# Tuning a nanobody against dihydrodipicolinate reductase

The target was dihydrodipicolinate reductase from Alphaproteobacteria, or possibly one domain of it. Its site comprised strands and adjoining loops, where hydrophobic side chains lay among several arginines.

Target sequence: MKKFGFKFILFFLIASPIIASETTISERPDFENLVKDKKLERFLISLSVTSDGKIEGSAAGRDVSGDWNWIDGYFCRTLMWGERELKYNCQKVTFDGRRLRFISDRGAGQSASFALR

Starting nanobody: QVQLVESGGGLVQAGGSLRLSCAASGFISSIIYVAWFRRAPGKEREFVAAIIFYNDKTFYTDSVKGRFTISRDHAKNTVSLQMNSLRPEDTAVYYCATILAVDLDDYWGQGTRVTVSA

Structure prediction before any mutation:
């Protein structure tokens, strides 16, 4: 009872189904408010996205740097991983209340999801 | 686009061993790391082990250190997870995952089931 009952009661209290729906972030100020003073983190990756249009951080032991702008509802960015240049991309941004997701090719491509810390 | 295919899962007795394999195809030169994650019944997915491709540095979660070994075959573009001294709590679906330097996007395999019987 203690182990199973406690976990069941805890899940019941927090498992009221808040259906985690993703909301598209279409306005620059809304995006900036989400990332302000936060690290965007996932395994071996930690990034900062600042209102002056910079991206800084690390991925797998190498520096990440880049520039971003908000264009027509999309997060458009350049990135370097160490000395390797990533493809320029405009990304659709979604938020589910916990994680920020960047979907490449204006929403048609692959995605990366980050915790806000 | 990269594709990841896991293999080597199955049923094994406690104390036994399994070797998982993650075969990667496409964009091999862009792979930053390959990692293994696992999801046990009723739990969230958790990190197990990773290997960084440019320097072969490895990482392990504490509960598997000394029992699991991640390695890669540079010629075959495969990443293996050797799992020794298996315990029932190692029972999970094991996923390999990668991130590519071309986009820093997440790529996941379909998973392979590991069941460790008492």
């Amino acid at each position: 009872m203690k182990k199973f009952g406690f976990k069941f009661i805890l899940f019941f209290l927090i498992a009221s189904p808040i259906i985690a729906s993703e909301t598209t972030i279409s306005e620059r100020p809304d995006f900036e408010n989400l990332v302000k003073d936060k690290k965007l983190e996932r395994f071996l990756i930690s990034l900062s996205v600042t209102s002056d249009g910079k991206i800084e951080g690390s991925a797998a032991g190498r520096d990440v740097s880049g520039d971003w702008n908000w264009i027509d509802g999309y997060f458009c960015r350049t990135l370097m991983w160490g000395e390797r240049e990533l493809k320029y991309n405009c990304q659709k941004v979604t938020f589910d209340g916990r994680r920020l997701r960047f979907i490449s090719d204006r929403g048609a491509g692959q995605s990366a999801s980050f915790a806000l810390r | 686009q990269v594709q990841l295919v896991e293999s080597g899962g199955g049923l094994v007795q406690a104390g036994g061993s399994l070797r998982l394999s993650c075969a990667a195809s496409g964009f091999i030169s862009s792979i930053i790391y390959v990692a293994w994650f696992r999801r046990a019944p009723g739990k969230e997915r958790e990190f197990v082990a990773a290997i960084i491709f440019y320097n072969d540095k490895t990482f392990y979660t504490d509960s598997v250190k000394g029992r699991f070994t991640i390695s890669r075959d540079h010629a075959k573009n495969t990443v293996s997870l050797q799992m020794n001294s298996l315990r029932p709590e190692d029972t999970a679906v094991y996923y390999c995952a990668t991130i590519l330097a071309v986009d820093l996007d997440d790529y996941w395999g379909q998973g392979t089931r590991v069941t460790v019987s008492a």

All structures and binding changes were computed rather than measured. Residues are numbered sequentially along each chain, without antibody conventions, and CDR1, CDR2 and CDR3 are the nanobody's binding loops. Each mutant was compared with the parent sequence, the best design so far, and its swaps were kept only if predicted binding improved.

## 1. I32->F and A50->Y

In the nanobody, I32 (CDR1) rested against target W81, and A50 (CDR2) against target F43. The predicted consequence for complex formation was a large loss. No reliable pose emerged, so crowding by the new rings was only a possible cause.

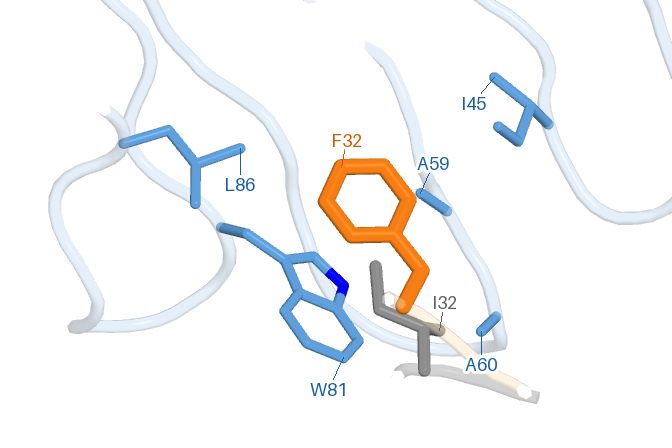
I32->F near target A60, W81 and L86, with the old side chain gray, the new orange and target residues blue. In every panel, a dashed line is a polar contact in that particular model; the text follows the consensus of the predictions, so the two can differ.

## 2. Y33->F and A50->F

Y33 (CDR1) touched target F43 and L44 and hydrogen-bonded to the backbone of F43, which binder A50 also met. Introducing these swaps was predicted to lower binding sharply. Both phenylalanines reached F43 and L44, but the hydrogen bond vanished, and binder I52 and F59 lost their contacts. The ring at 50 may have displaced them.

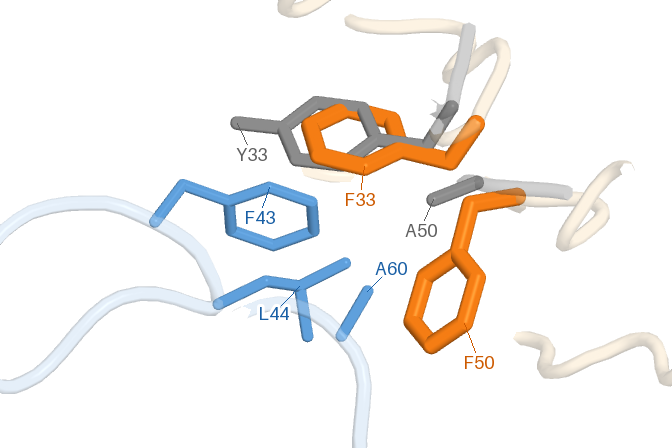
Y33->F and A50->F beside target F43, L44 and A60.

## 3. I99->V and L104->V

In CDR3, I99 lay against target R42, while L104 touched target L86 and bonded to R42 through its backbone. The sequence containing both valines bound more tightly in the model and became the parent sequence.

The pose shifted. V99 only grazed R42, while V104 kept its bond and now met target Q110. Binder S30 and V102 gained backbone bonds to target R84 and R42 respectively, although binder Y33 and Y54 lost their hydrogen bonds. Smaller side chains may have let CDR3 settle better.

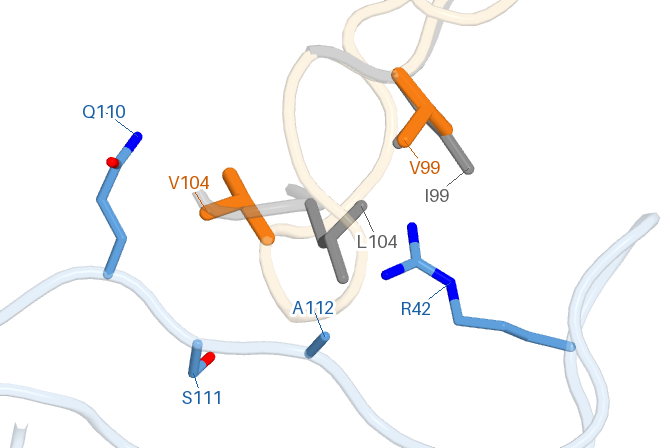
I99->V and L104->V near target R42 and Q110, with the old binder overlaid on the new pose.

## 4. D105->L and Y107->D

D105 (CDR3) formed a salt bridge with target R101 and hydrogen bonds to the backbone of target S111 and S113. Nearby Y107 bonded to target Q110. Against the parent sequence, this mutant lost heavily on predicted binding. D107 kept the Q110 bond, but L105 only skimmed the surface, suggesting that leucine could not replace the aspartate's polar network.

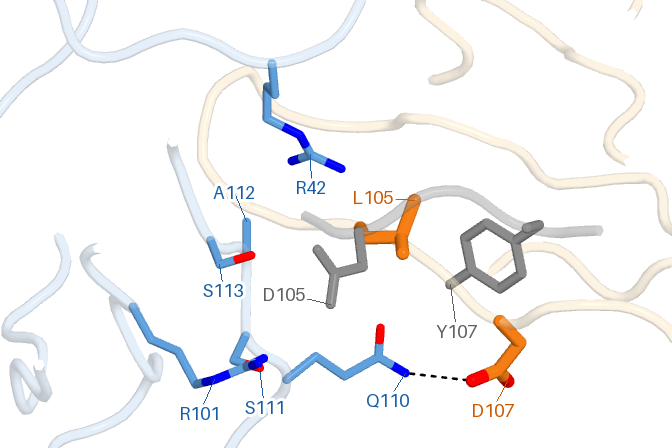
D105->L and Y107->D near target R101, Q110 and S111.

## 5. L100->Y and D105->Y

L100 (CDR3) only brushed target R84, whereas D105 paired with target R101. When the tyrosines were introduced, computed binding declined steeply. Y100 found no lasting contact, and Y105 lacked the salt bridge and hydrogen bonds, again pointing to the value of a small acid there.

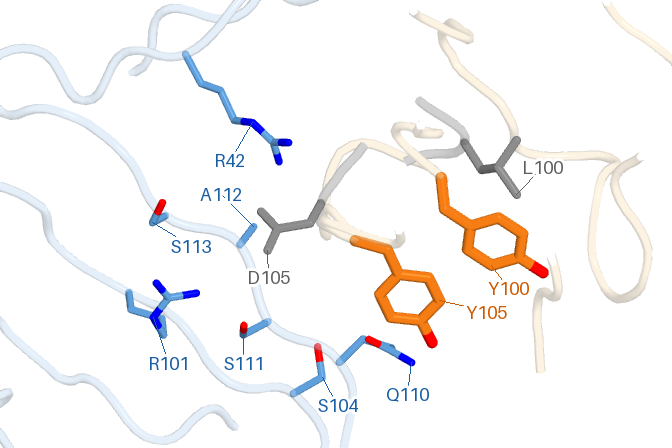
L100->Y and D105->Y with target R42, R101 and S111.

## 6. Y33->W and Y54->W

Y33 lay against target F43 and L44, and Y54 (CDR2) against target R62. The modelled result for complex formation was a gain, and both swaps were carried forward.

W33 kept the same partners, while W54 added contact with target W81 and a hydrogen bond to the backbone of target A60. Binder A35 also reached F43. The broader rings probably covered these loops more fully, though neither swap was tested alone.

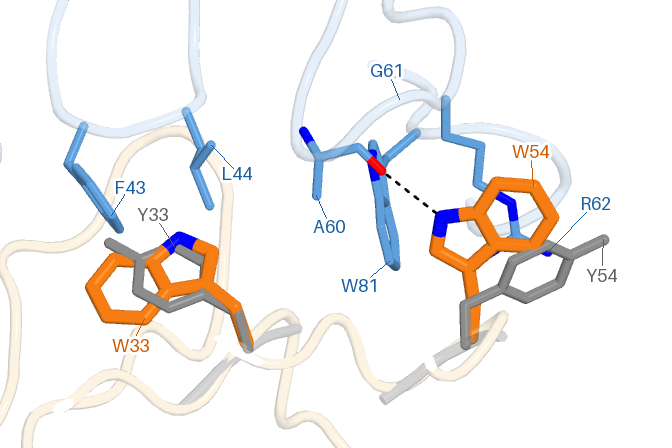
Y33->W and Y54->W among target F43, L44, R62 and W81.

## 7. W54->Y and V104->F

W54 engaged target A60, R62 and W81, and V104 met target R42 and Q110. Introducing this pair lowered predicted binding. Y54 kept its partners, but F104 lay against target A59, V64, W81 and L86 in a shifted pose. Binder S30 and V102 lost their backbone bonds, which the new contacts apparently did not repay.

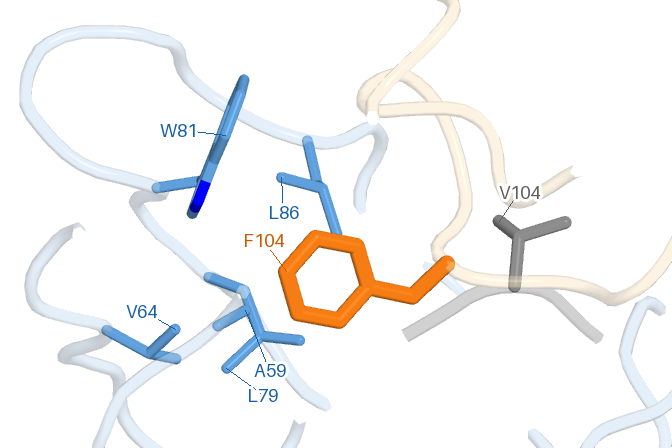
V104->F near target V64, W81 and L86, with the old binder overlaid on the new pose.

## 8. D103->E and D105->V

D103 (CDR3) made a salt bridge with target R77 and a hydrogen bond to target Q91, while D105 paired with target R101. The mutant was predicted to bind far more loosely. Its placement was too uncertain to explain why, although removing D105 had accompanied earlier losses.

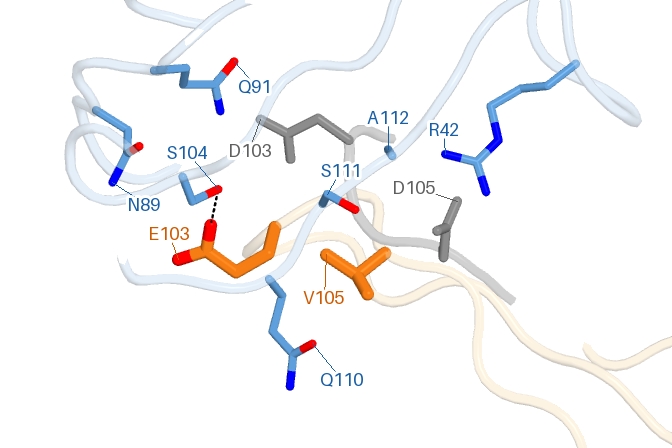
D103->E and D105->V near target R42, Q91 and S111.

## 9. S30->L and I32->L

In CDR1, the S30 backbone bonded to target R84, and I32 touched target W81. Against the parent sequence, the leucines lost by a wide predicted margin. L32 still met W81, but L30 lost the bond, and binder D103 released target Q91. A disturbance in CDR1 may have spread across the interface.

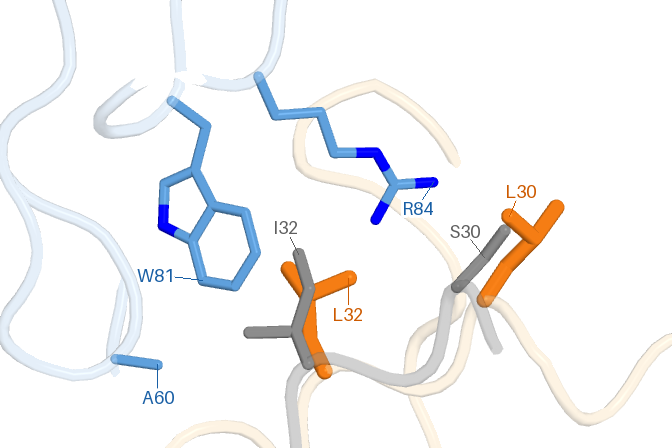
S30->L and I32->L beside target W81 and R84.

## 10. D103->W and Y107->K

D103 held target R77 and Q91, and Y107 bonded to target Q110. When these swaps entered the parent sequence, modelled binding held roughly steady, so neither was kept.

W103 gave up the salt bridge but kept the Q91 bond and nestled among target L47, F75, L79, F114 and their neighbors. K107 had no stable partner. New hydrophobic contact plausibly offset the lost polar interactions.

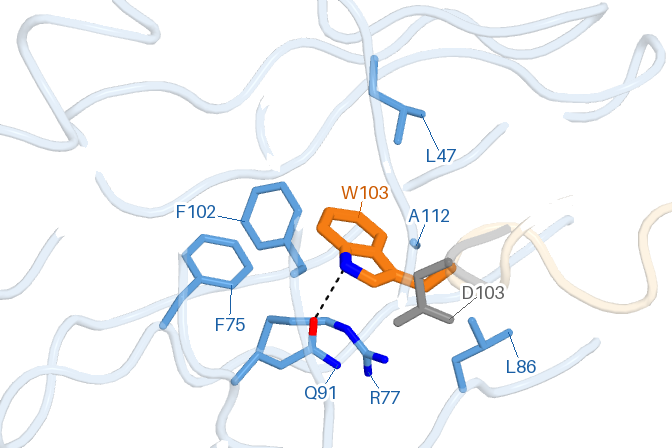
D103->W among target L47, F75, R77 and Q91.

## 11. W33->Y and W54->V

W33 covered target F43 and L44, and W54 spanned target A60, R62 and W81. The computed consequence was a large loss of binding. Y33 retained both partners, but V54 kept only R62, probably because valine lacks both reach and a side-chain hydrogen-bond donor.

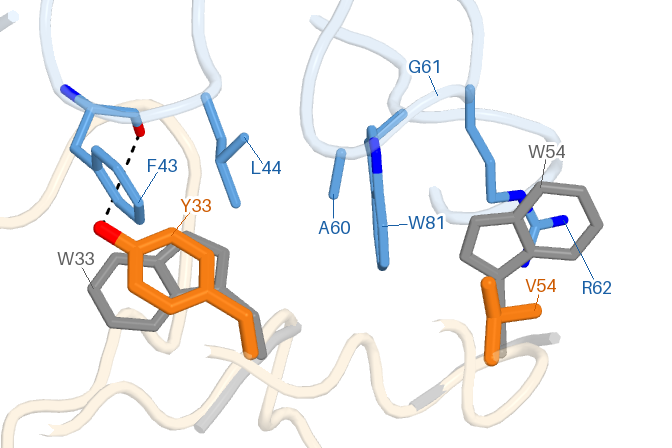
W33->Y and W54->V near target F43, A60, R62 and W81.

## 12. W33->I and D106->V

W33 sat against target F43 and L44, while D106 (CDR3) formed a salt bridge with target R42. Introducing the pair was expected to weaken binding greatly. I33 kept its partners and added target A60, but V106 scarcely reached R42. The missing charge pair was a likely cause, perhaps alongside the missing ring.

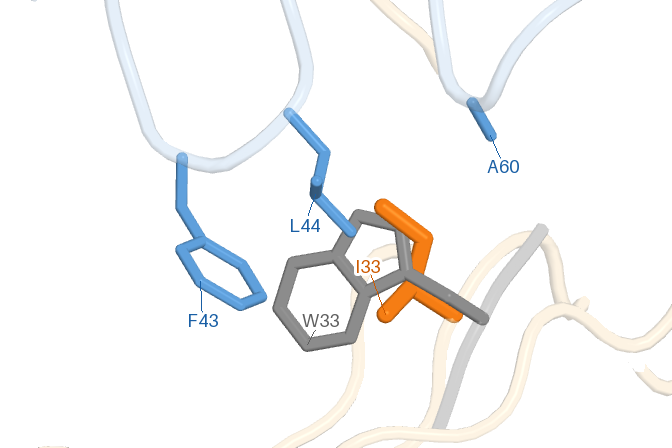
W33->I beside target F43, L44 and A60.

## 13. S30->I and L100->E

S30 bonded through its backbone to target R84, which L100 only grazed. The sequence containing these swaps bound much more loosely in the model. I30 made no consistent contact, and E100 merely brushed target Q110. As with leucine, bulk at 30 may have moved the backbone away from R84.

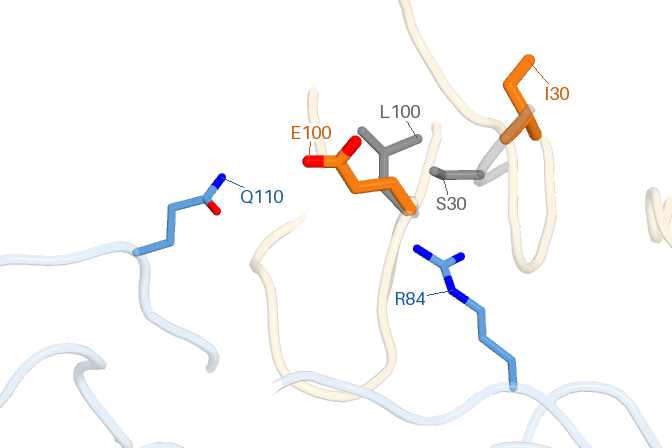
S30->I and L100->E with target R84 and Q110.

## 14. W54->Y and V104->L

W54 contacted target A60, R62 and W81, and V104 leaned on target Q110. Against the parent sequence, these reversions fell far behind in predicted binding. Y54 kept its contacts, but L104 returned to target L86, the pose shifted, and binder S30 and V102 lost their backbone bonds. As in mutant 7, a larger residue at 104 seemed to favor a poorer pose.

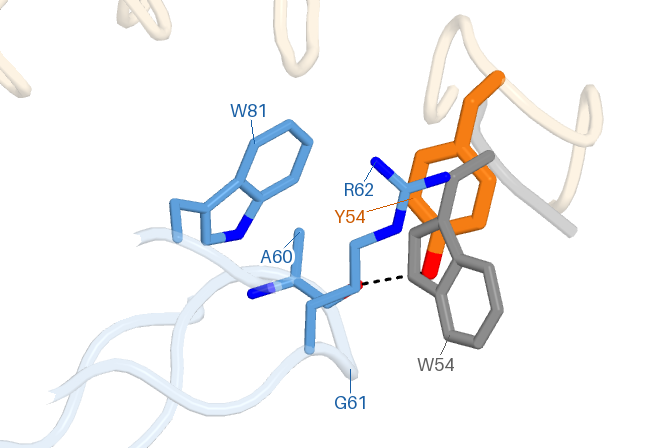
W54->Y beside target A60, R62 and W81.

## 15. I32->R and W33->Y

I32 touched target W81, and W33 touched target F43 and L44. When both were replaced, computed binding declined sharply. Those contacts survived, but R32 placed its positive charge near target R84, which lost its bond to binder S30 while gaining one to binder L100. Repulsion probably contributed.

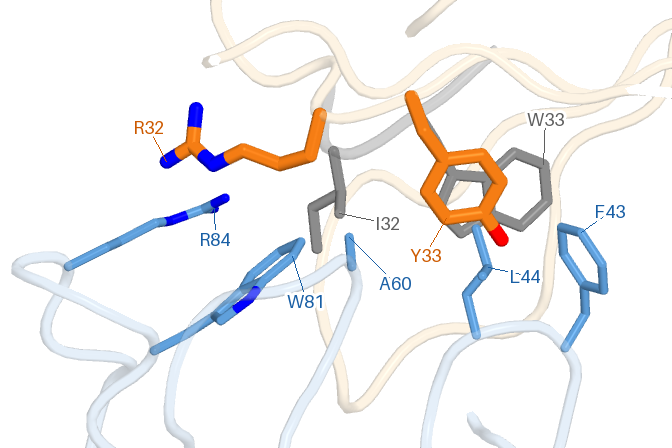
I32->R and W33->Y near target F43, W81 and R84.

## 16. A50->W and D105->T

A50 met target F43, and D105 linked target R101, S111, A112 and S113. The predicted effect on complex formation was a large loss. W50 added contact with target L44, but T105 kept only the backbone bond to S111. Lost charge, added bulk or both could have been responsible.

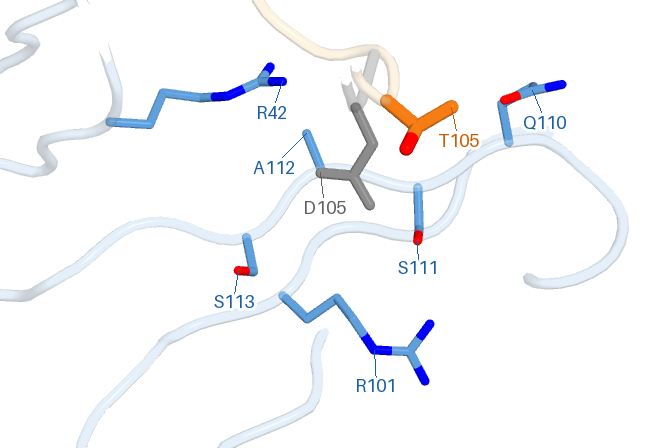
D105->T beside target R101, S111 and S113.

## 17. L100->I and D106->E

L100 lightly touched target R84, and D106 paired with target R42. Introducing these conservative swaps raised predicted binding, and the mutant became the parent sequence. Both new residues kept the same interactions, and binder A35 lost contact with target F43, so the contacts did not explain the gain.

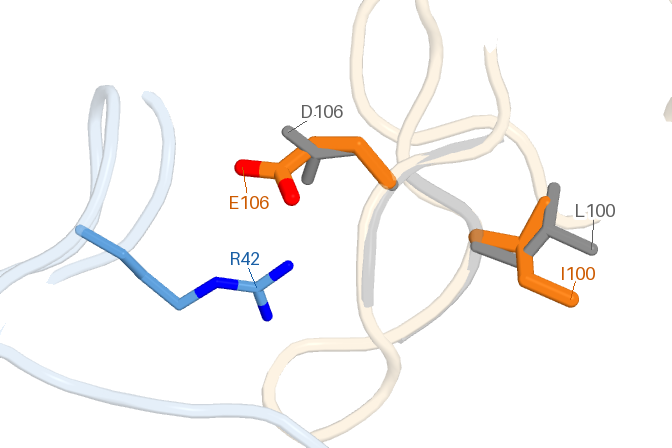
L100->I and D106->E with target R42.

## 18. D103->G and V104->Y

D103 engaged target R77 and Q91, and V104 engaged target R42 and Q110. The sequence containing this pair was predicted to bind more loosely. G103 lost both interactions, and although Y104 still touched Q110, neither it nor binder V102 bonded to R42. These losses apparently outweighed new bonds from binder D105.

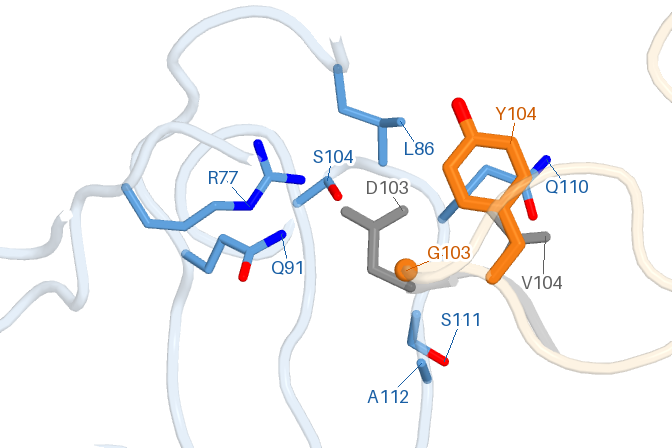
D103->G and V104->Y near target R77, Q91 and Q110.

## The best design and the target's preferences

Mutant 17 was the best overall, carrying Y33->W, Y54->W, I99->V, L100->I, L104->V and D106->E. Its interface was confidently modelled, and its predicted binding was far better than the starting nanobody's.

Final sequence: QVQLVESGGGLVQAGGSLRLSCAASGFISSIIWVAWFRRAPGKEREFVAAIIFWNDKTFYTDSVKGRFTISRDHAKNTVSLQMNSLRPEDTAVYYCATVIAVDVDEYWGQGTRVTVSA

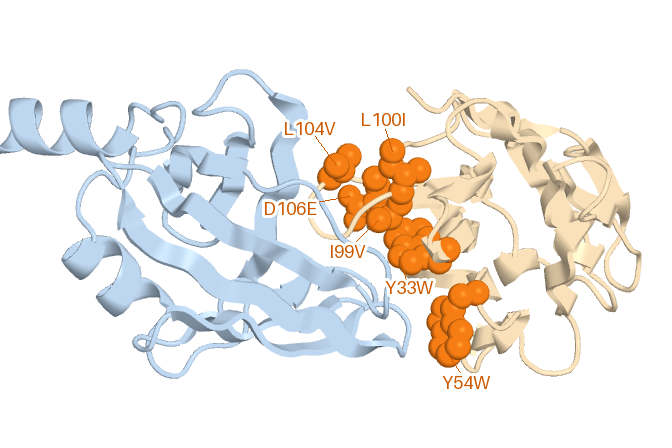
The whole final complex, with the target pale blue, the binder pale orange and side chains changed from the start as orange spheres.

Because swaps came in pairs, preferences at single positions remained inferences. Over the target's loops, the predictions favored broad aromatics: binder W33 against target F43 and L44, and binder W54 against target A60, R62 and neighboring W81. Binder F37, F47 and a small A50 surrounded target F43, while binder I32 supplied an uncharged contact with target W81.

In CDR3, they favored acids facing arginines, with binder D103, D105 and E106 meeting target R77, R101 and R42 respectively. Tryptophan appeared tolerable at 103. Compact binder residues S30, V102 and V104 supported backbone bonds to target R84 and R42.

The predictions argued against bulk at binder positions 30, 50 and 104, smaller side chains at 33 and 54, positive charge at 32, and removal of the acid at 105 or 106.